# Fitting a helical minibinder to an ANR family regulator

How can a small protein cover exposed aromatic and aliphatic side chains when arginines lie all around them? Nonpolar groups gain from leaving water, while charged groups need water or a polar partner. This site on the ANR family transcriptional regulator from Vibrio owensii poses that problem to an 87-residue minibinder. Every structure and binding effect described here is computed, not measured.

Target sequence: MTTTLKAESDYVEFARQACKFEREGGWSQAFEYWMKANDCAARPEHQTWSRLRAEFCAARSGNPIRLKRFYGLAVMK

Starting binder: SMKEIMKKLNKTIEYYRDEIEDKLDELYDNKKKRKESFKLFLEYEDVLNEVDEVLLKGISKGKLKEAHKEVKKLLEKQLKKVEKAMQ

Each candidate carries substitutions in the binder and is compared with the reference, the best design so far.

## I59H

Does I59H strengthen or weaken the complex with the target?

Result: It is predicted to weaken it. On binder helix 2, I59 rests against target E45 and W49, whereas histidine only grazes target R43 and E45. Neighboring binder S60 also loses its hydrogen bonds to target R43 and H46. A flat, polar ring probably fits here less well than isoleucine. The starting design remains the reference.

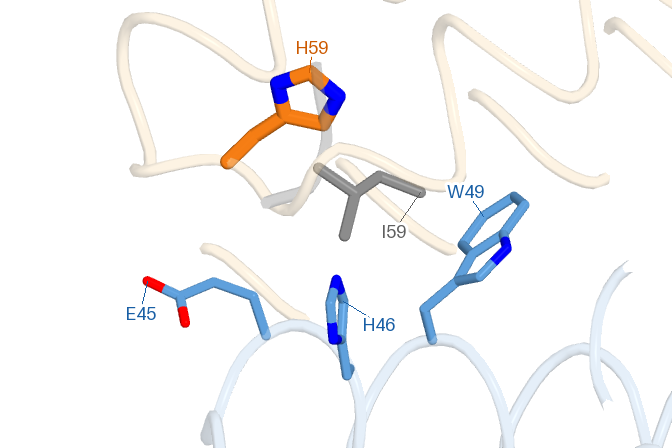
I59H near target E45, H46 and W49, with the old side chain gray, the new one orange and target residues blue. These views use one predicted model apiece and draw its polar contacts as dashes; some don't hold up in repeat predictions, and the text doesn't count them.

## S37M and N49E

Does binding rise after S37M and N49E?

Result: Yes, predicted binding rises, and both substitutions carry forward. On helix 2, binder E49 settles against target R23, which asparagine only brushed, while position 37 loosens its contact with target F70. A negative charge near arginine is a plausible benefit, but this comparison cannot separate the two changes.

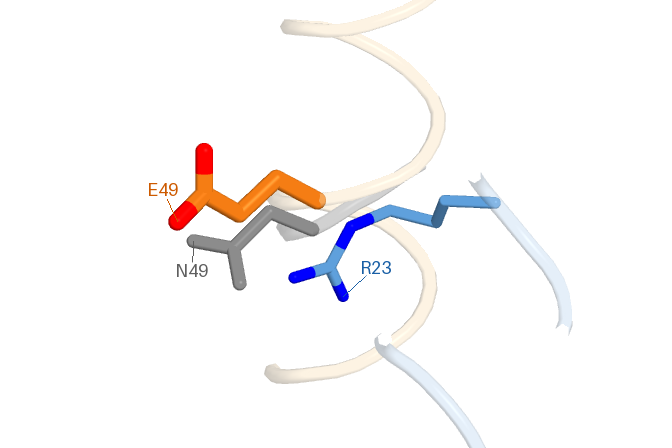
N49E beside target R23.

## E21K and D52A

Is the binder worse than the reference after E21K and D52A?

Result: Yes, it is predicted to bind far worse. In the reference, binder E21 and D52 form salt bridges with target R60 and R23, respectively. Reversing one charge and deleting the other probably spoils that pairing, though the candidate cannot be placed reliably and neither substitution can be blamed alone. Both are dropped.

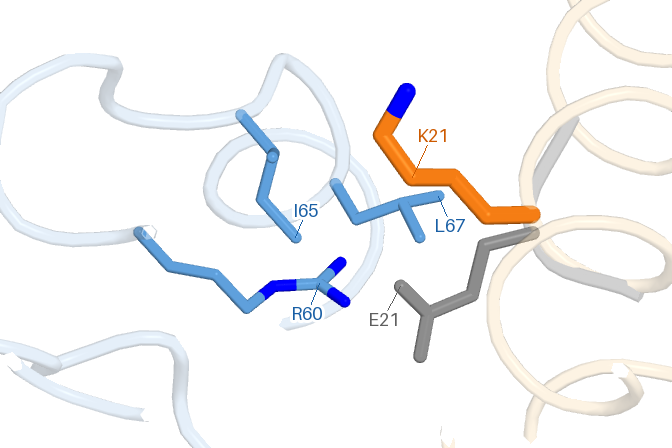
E21K laid onto the reference pose, near target R60, I65 and L67.

## D52Y

Would D52Y make the binder better?

Result: Probably not; predicted binding looks unchanged. Binder D52 pairs with target R23 but sits near the like charge of target E22. Tyrosine gives up the salt bridge, still touches target C19 and R23, and hydrogen-bonds to that glutamate. Gain and loss may cancel, and D52 stays.

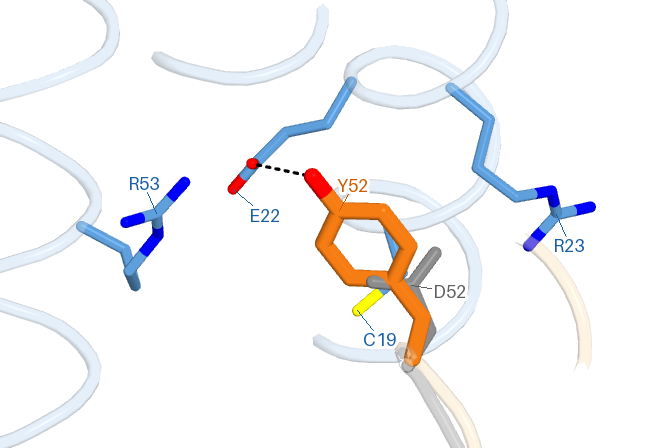
D52Y among target C19, E22, R23 and R53.

## M6L

Does M6L strengthen or weaken the complex?

Result: It strengthens the modelled complex and joins the reference. On helix 1, both side chains touch target E45, T48 and W49, so the partners alone do not explain the gain. Leucine has fewer rotatable bonds and may lose less freedom on binding. Nearby, binder N10 gains contact with target L52.

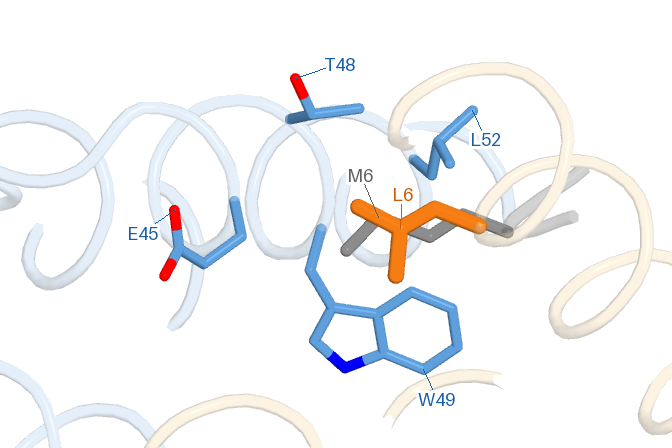
M6L near target E45, T48, W49 and L52.

## I13T and F38Y

Does binding rise after I13T and F38Y?

Result: No, predicted binding stays flat. On helix 1, position 13 trades contact with target W49 for a hydrogen bond to target R53. On helix 2, position 38 lets go of target L73 and K77. These changes may be minor or may offset each other, and neither is kept.

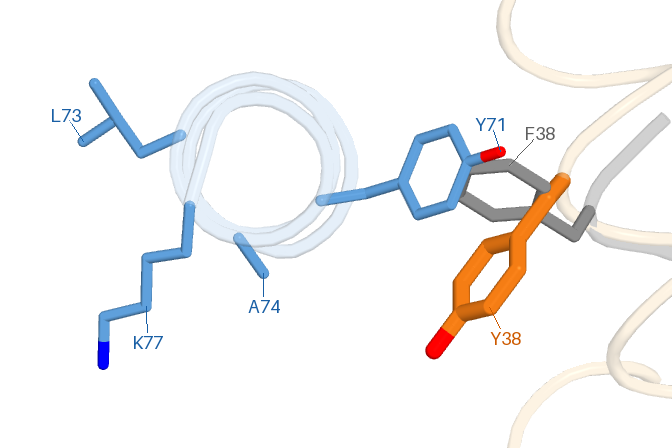
F38Y near target Y71, L73, A74 and K77.

## M37S

Is the binder worse than the reference after M37S?

Result: No, it is predicted to bind better, so the original serine returns. Methionine touches target F70 and L73, and serine only F70, but binder L24 and D25 gain contacts with target L67. The long methionine may have hindered the seating of helix 1. This also suggests that N49E drove the earlier paired gain.

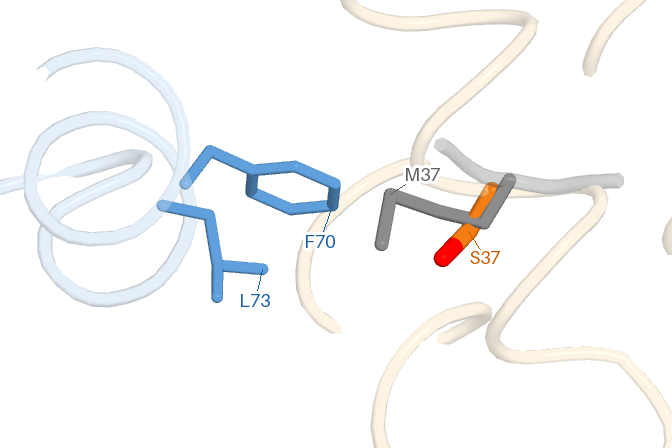
M37S beside target F70 and L73.

## S60P

Would S60P make the binder better?

Result: Probably not; computed binding is about the same. Proline loses serine's hydrogen bond to target H46, but keeps the backbone bond to target R43 and leans against that residue, perhaps in compensation. The reference keeps S60.

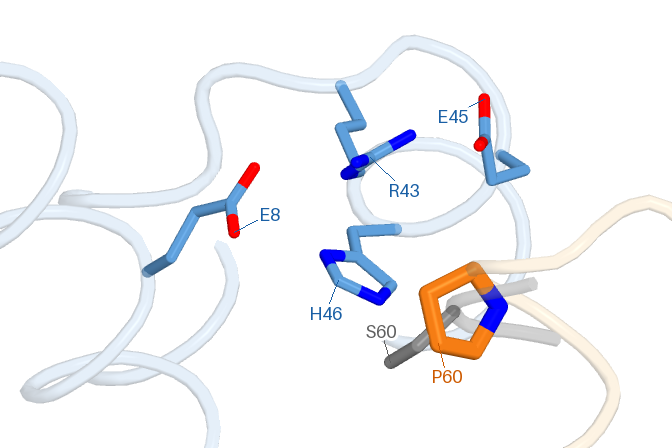
S60P near target E8, R43, E45 and H46.

## Y28W

Does Y28W strengthen or weaken the complex?

Result: It is predicted to do neither. From helix 1, either ring lies against target R69, F70 and L73. Tyrosine apparently covers this patch adequately, and it stays.

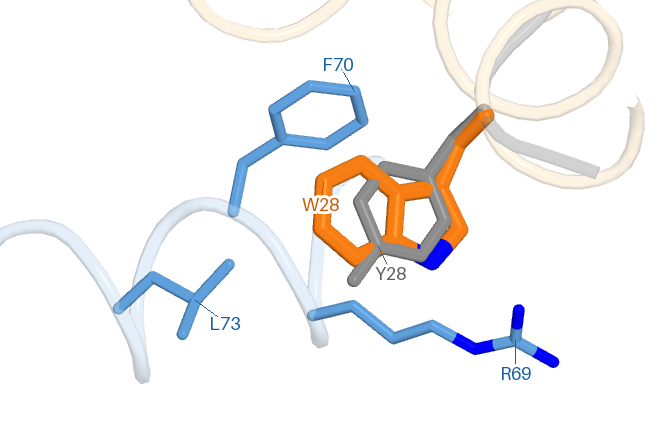
Y28W against target R69, F70 and L73.

## F41L and S60T

Does binding rise after F41L and S60T?

Result: No, predicted binding falls, and both are dropped. Binder F41, on helix 2, spans target L67, F70 and Y71, whereas leucine reaches target F70 and L73. Threonine preserves serine's hydrogen bonds. Loss of the aromatic ring is thus the likelier cause, although it is not tested alone.

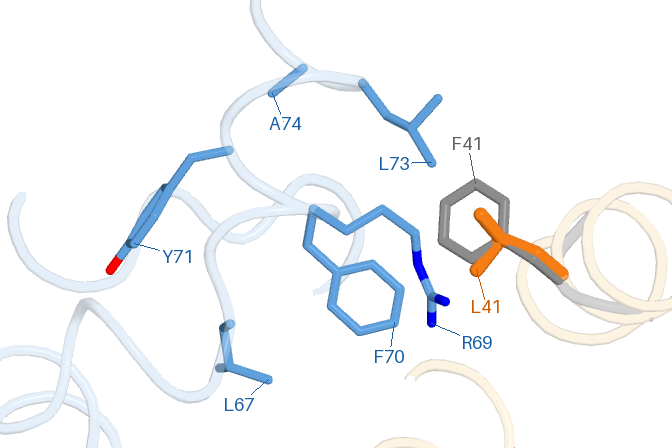
F41L near target L67, F70, Y71 and L73.

## E21I

Is the binder worse than the reference after E21I?

Result: Yes, it is expected to bind worse. Binder E21, on helix 1, forms a salt bridge with target R60 and lies against target R66 and L67. Isoleucine merely skims target L67 and Y71. The missing charge pair probably matters, and E21 stays.

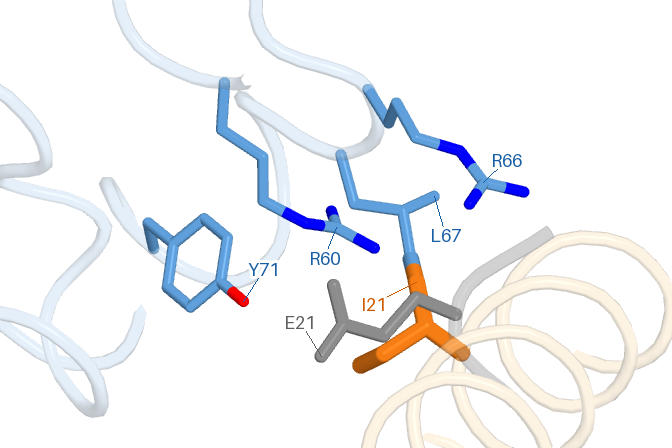
E21I near target R60, R66, L67 and Y71.

## N10F

Would N10F make the binder better?

Result: Probably not; predicted binding looks far worse. Binder N10, on helix 1, touches target W49 and L52 and hydrogen-bonds to target R53. Phenylalanine touches all of these plus target F56, but cannot make that bond, and binder L6 and K7 lose contacts. The ring may crowd its neighbors while depriving the arginine of a polar partner. N10 stays.

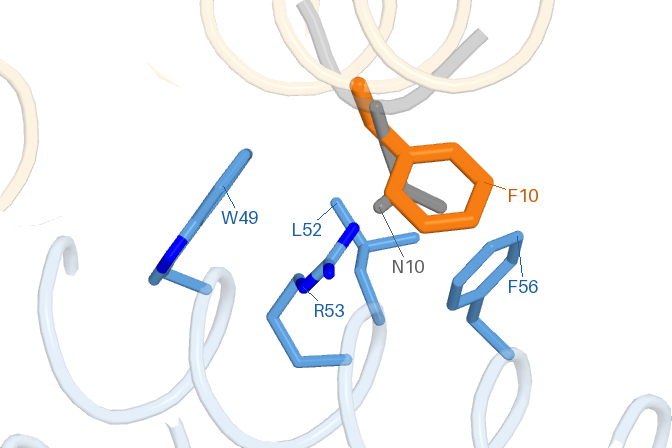
N10F among target W49, L52, R53 and F56.

## S37I

Does S37I strengthen or weaken the complex?

Result: It does neither in the prediction. Isoleucine touches target F70 just as serine does. The position seems to accept a compact nonpolar side chain more readily than the longer methionine. Serine is retained.

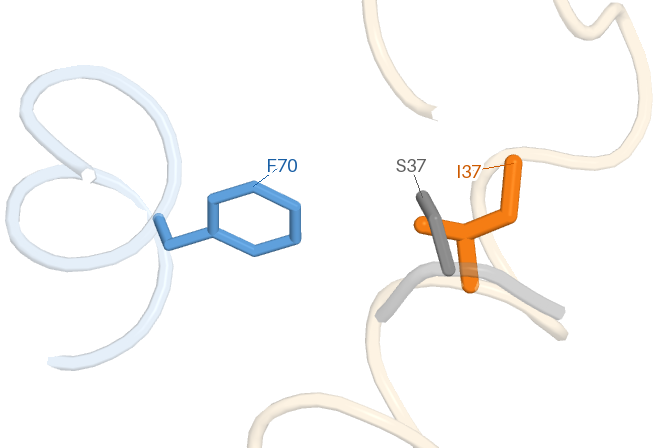
S37I beside target F70.

## E53Q

Does binding rise after E53Q?

Result: No, computed binding stays level. Binder E53, on helix 2, forms a salt bridge with target R16, while glutamine finds no lasting partner. The bridge may only just repay the cost of shedding water. The reference is unchanged.

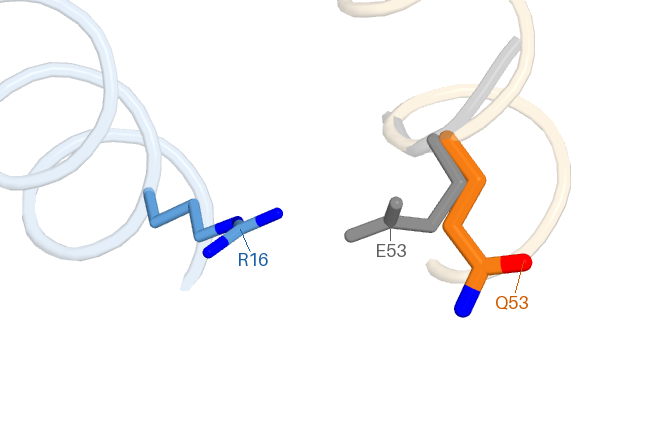
E53Q near target R16.

## E53Y

Is the binder worse than the reference after E53Y?

Result: No, it is predicted to bind about the same. Tyrosine also gives up the bridge to target R16 without a steady replacement, further suggesting that this pair contributes little. E53 stays.

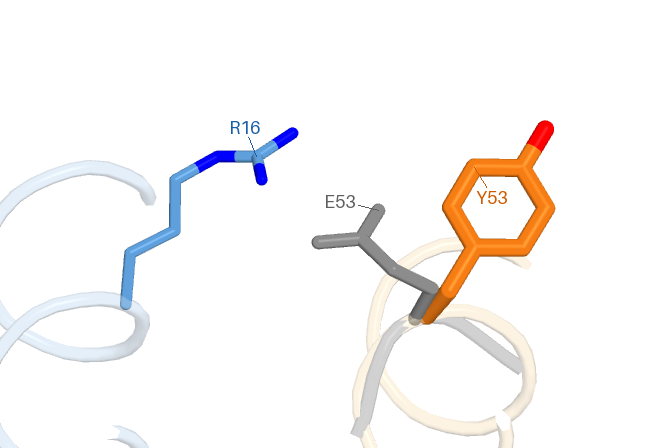
E53Y near target R16.

## L9Y and E53Q

Would L9Y with E53Q make the binder better?

Result: Probably not; modelled binding looks far worse, and neither is kept. E53Q again removes the bridge to target R16, but changed little alone, which points to L9Y on helix 1. Tyrosine touches target W49 as leucine does, yet binder L6 and N10 lose contact with target E45 and L52, respectively. The larger ring may shift this stretch of helix.

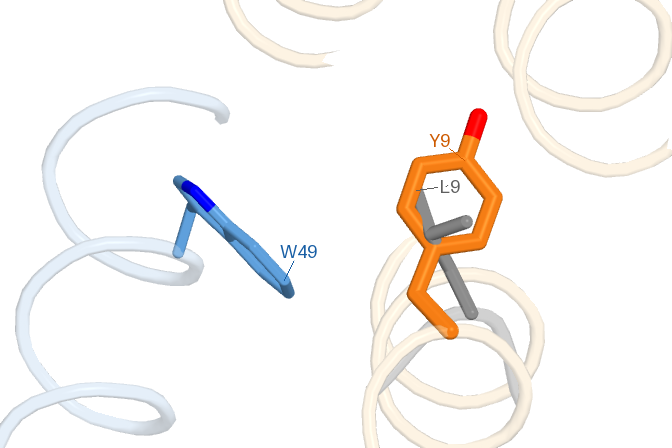
L9Y beside target W49.

## What this target wants

The best design carries M6L and N49E and is predicted to bind far better than the start, with a confidently modelled interface.

Final sequence: SMKEILKKLNKTIEYYRDEIEDKLDELYDNKKKRKESFKLFLEYEDVLEEVDEVLLKGISKGKLKEAHKEVKKLLEKQLKKVEKAMQ

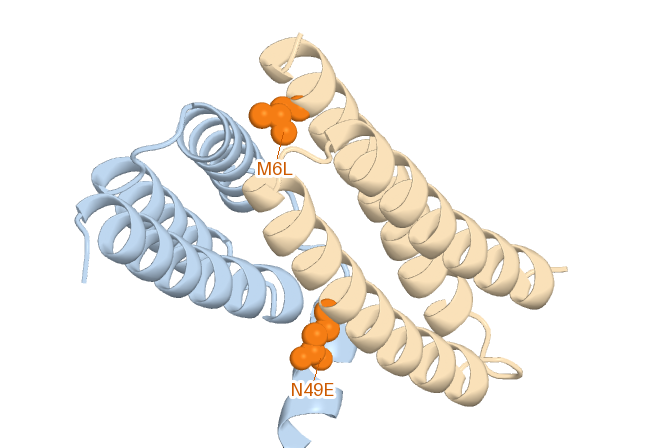
The final complex, with the target pale blue, the binder pale orange and the M6L and N49E side chains as orange spheres.

Around target W49, the predictions favor aliphatic side chains at binder L6, L9 and I59, with the small, polar N10 bonding to target R53. Among the other arginines, they favor binder E21 opposite target R60, and probably binder E49 beside target R23. Binder Y28 and F41 cover the patch around target F70; tryptophan serves equally at 28, and the ring at 41 appears worth keeping.

Binder positions 52, 53 and 60 tolerate the single substitutions tried, and position 37 accepts serine or isoleucine. The predictions argue against bulky rings at binder positions 9 and 10, histidine at 59, methionine at 37 and loss of the negative charge at 21.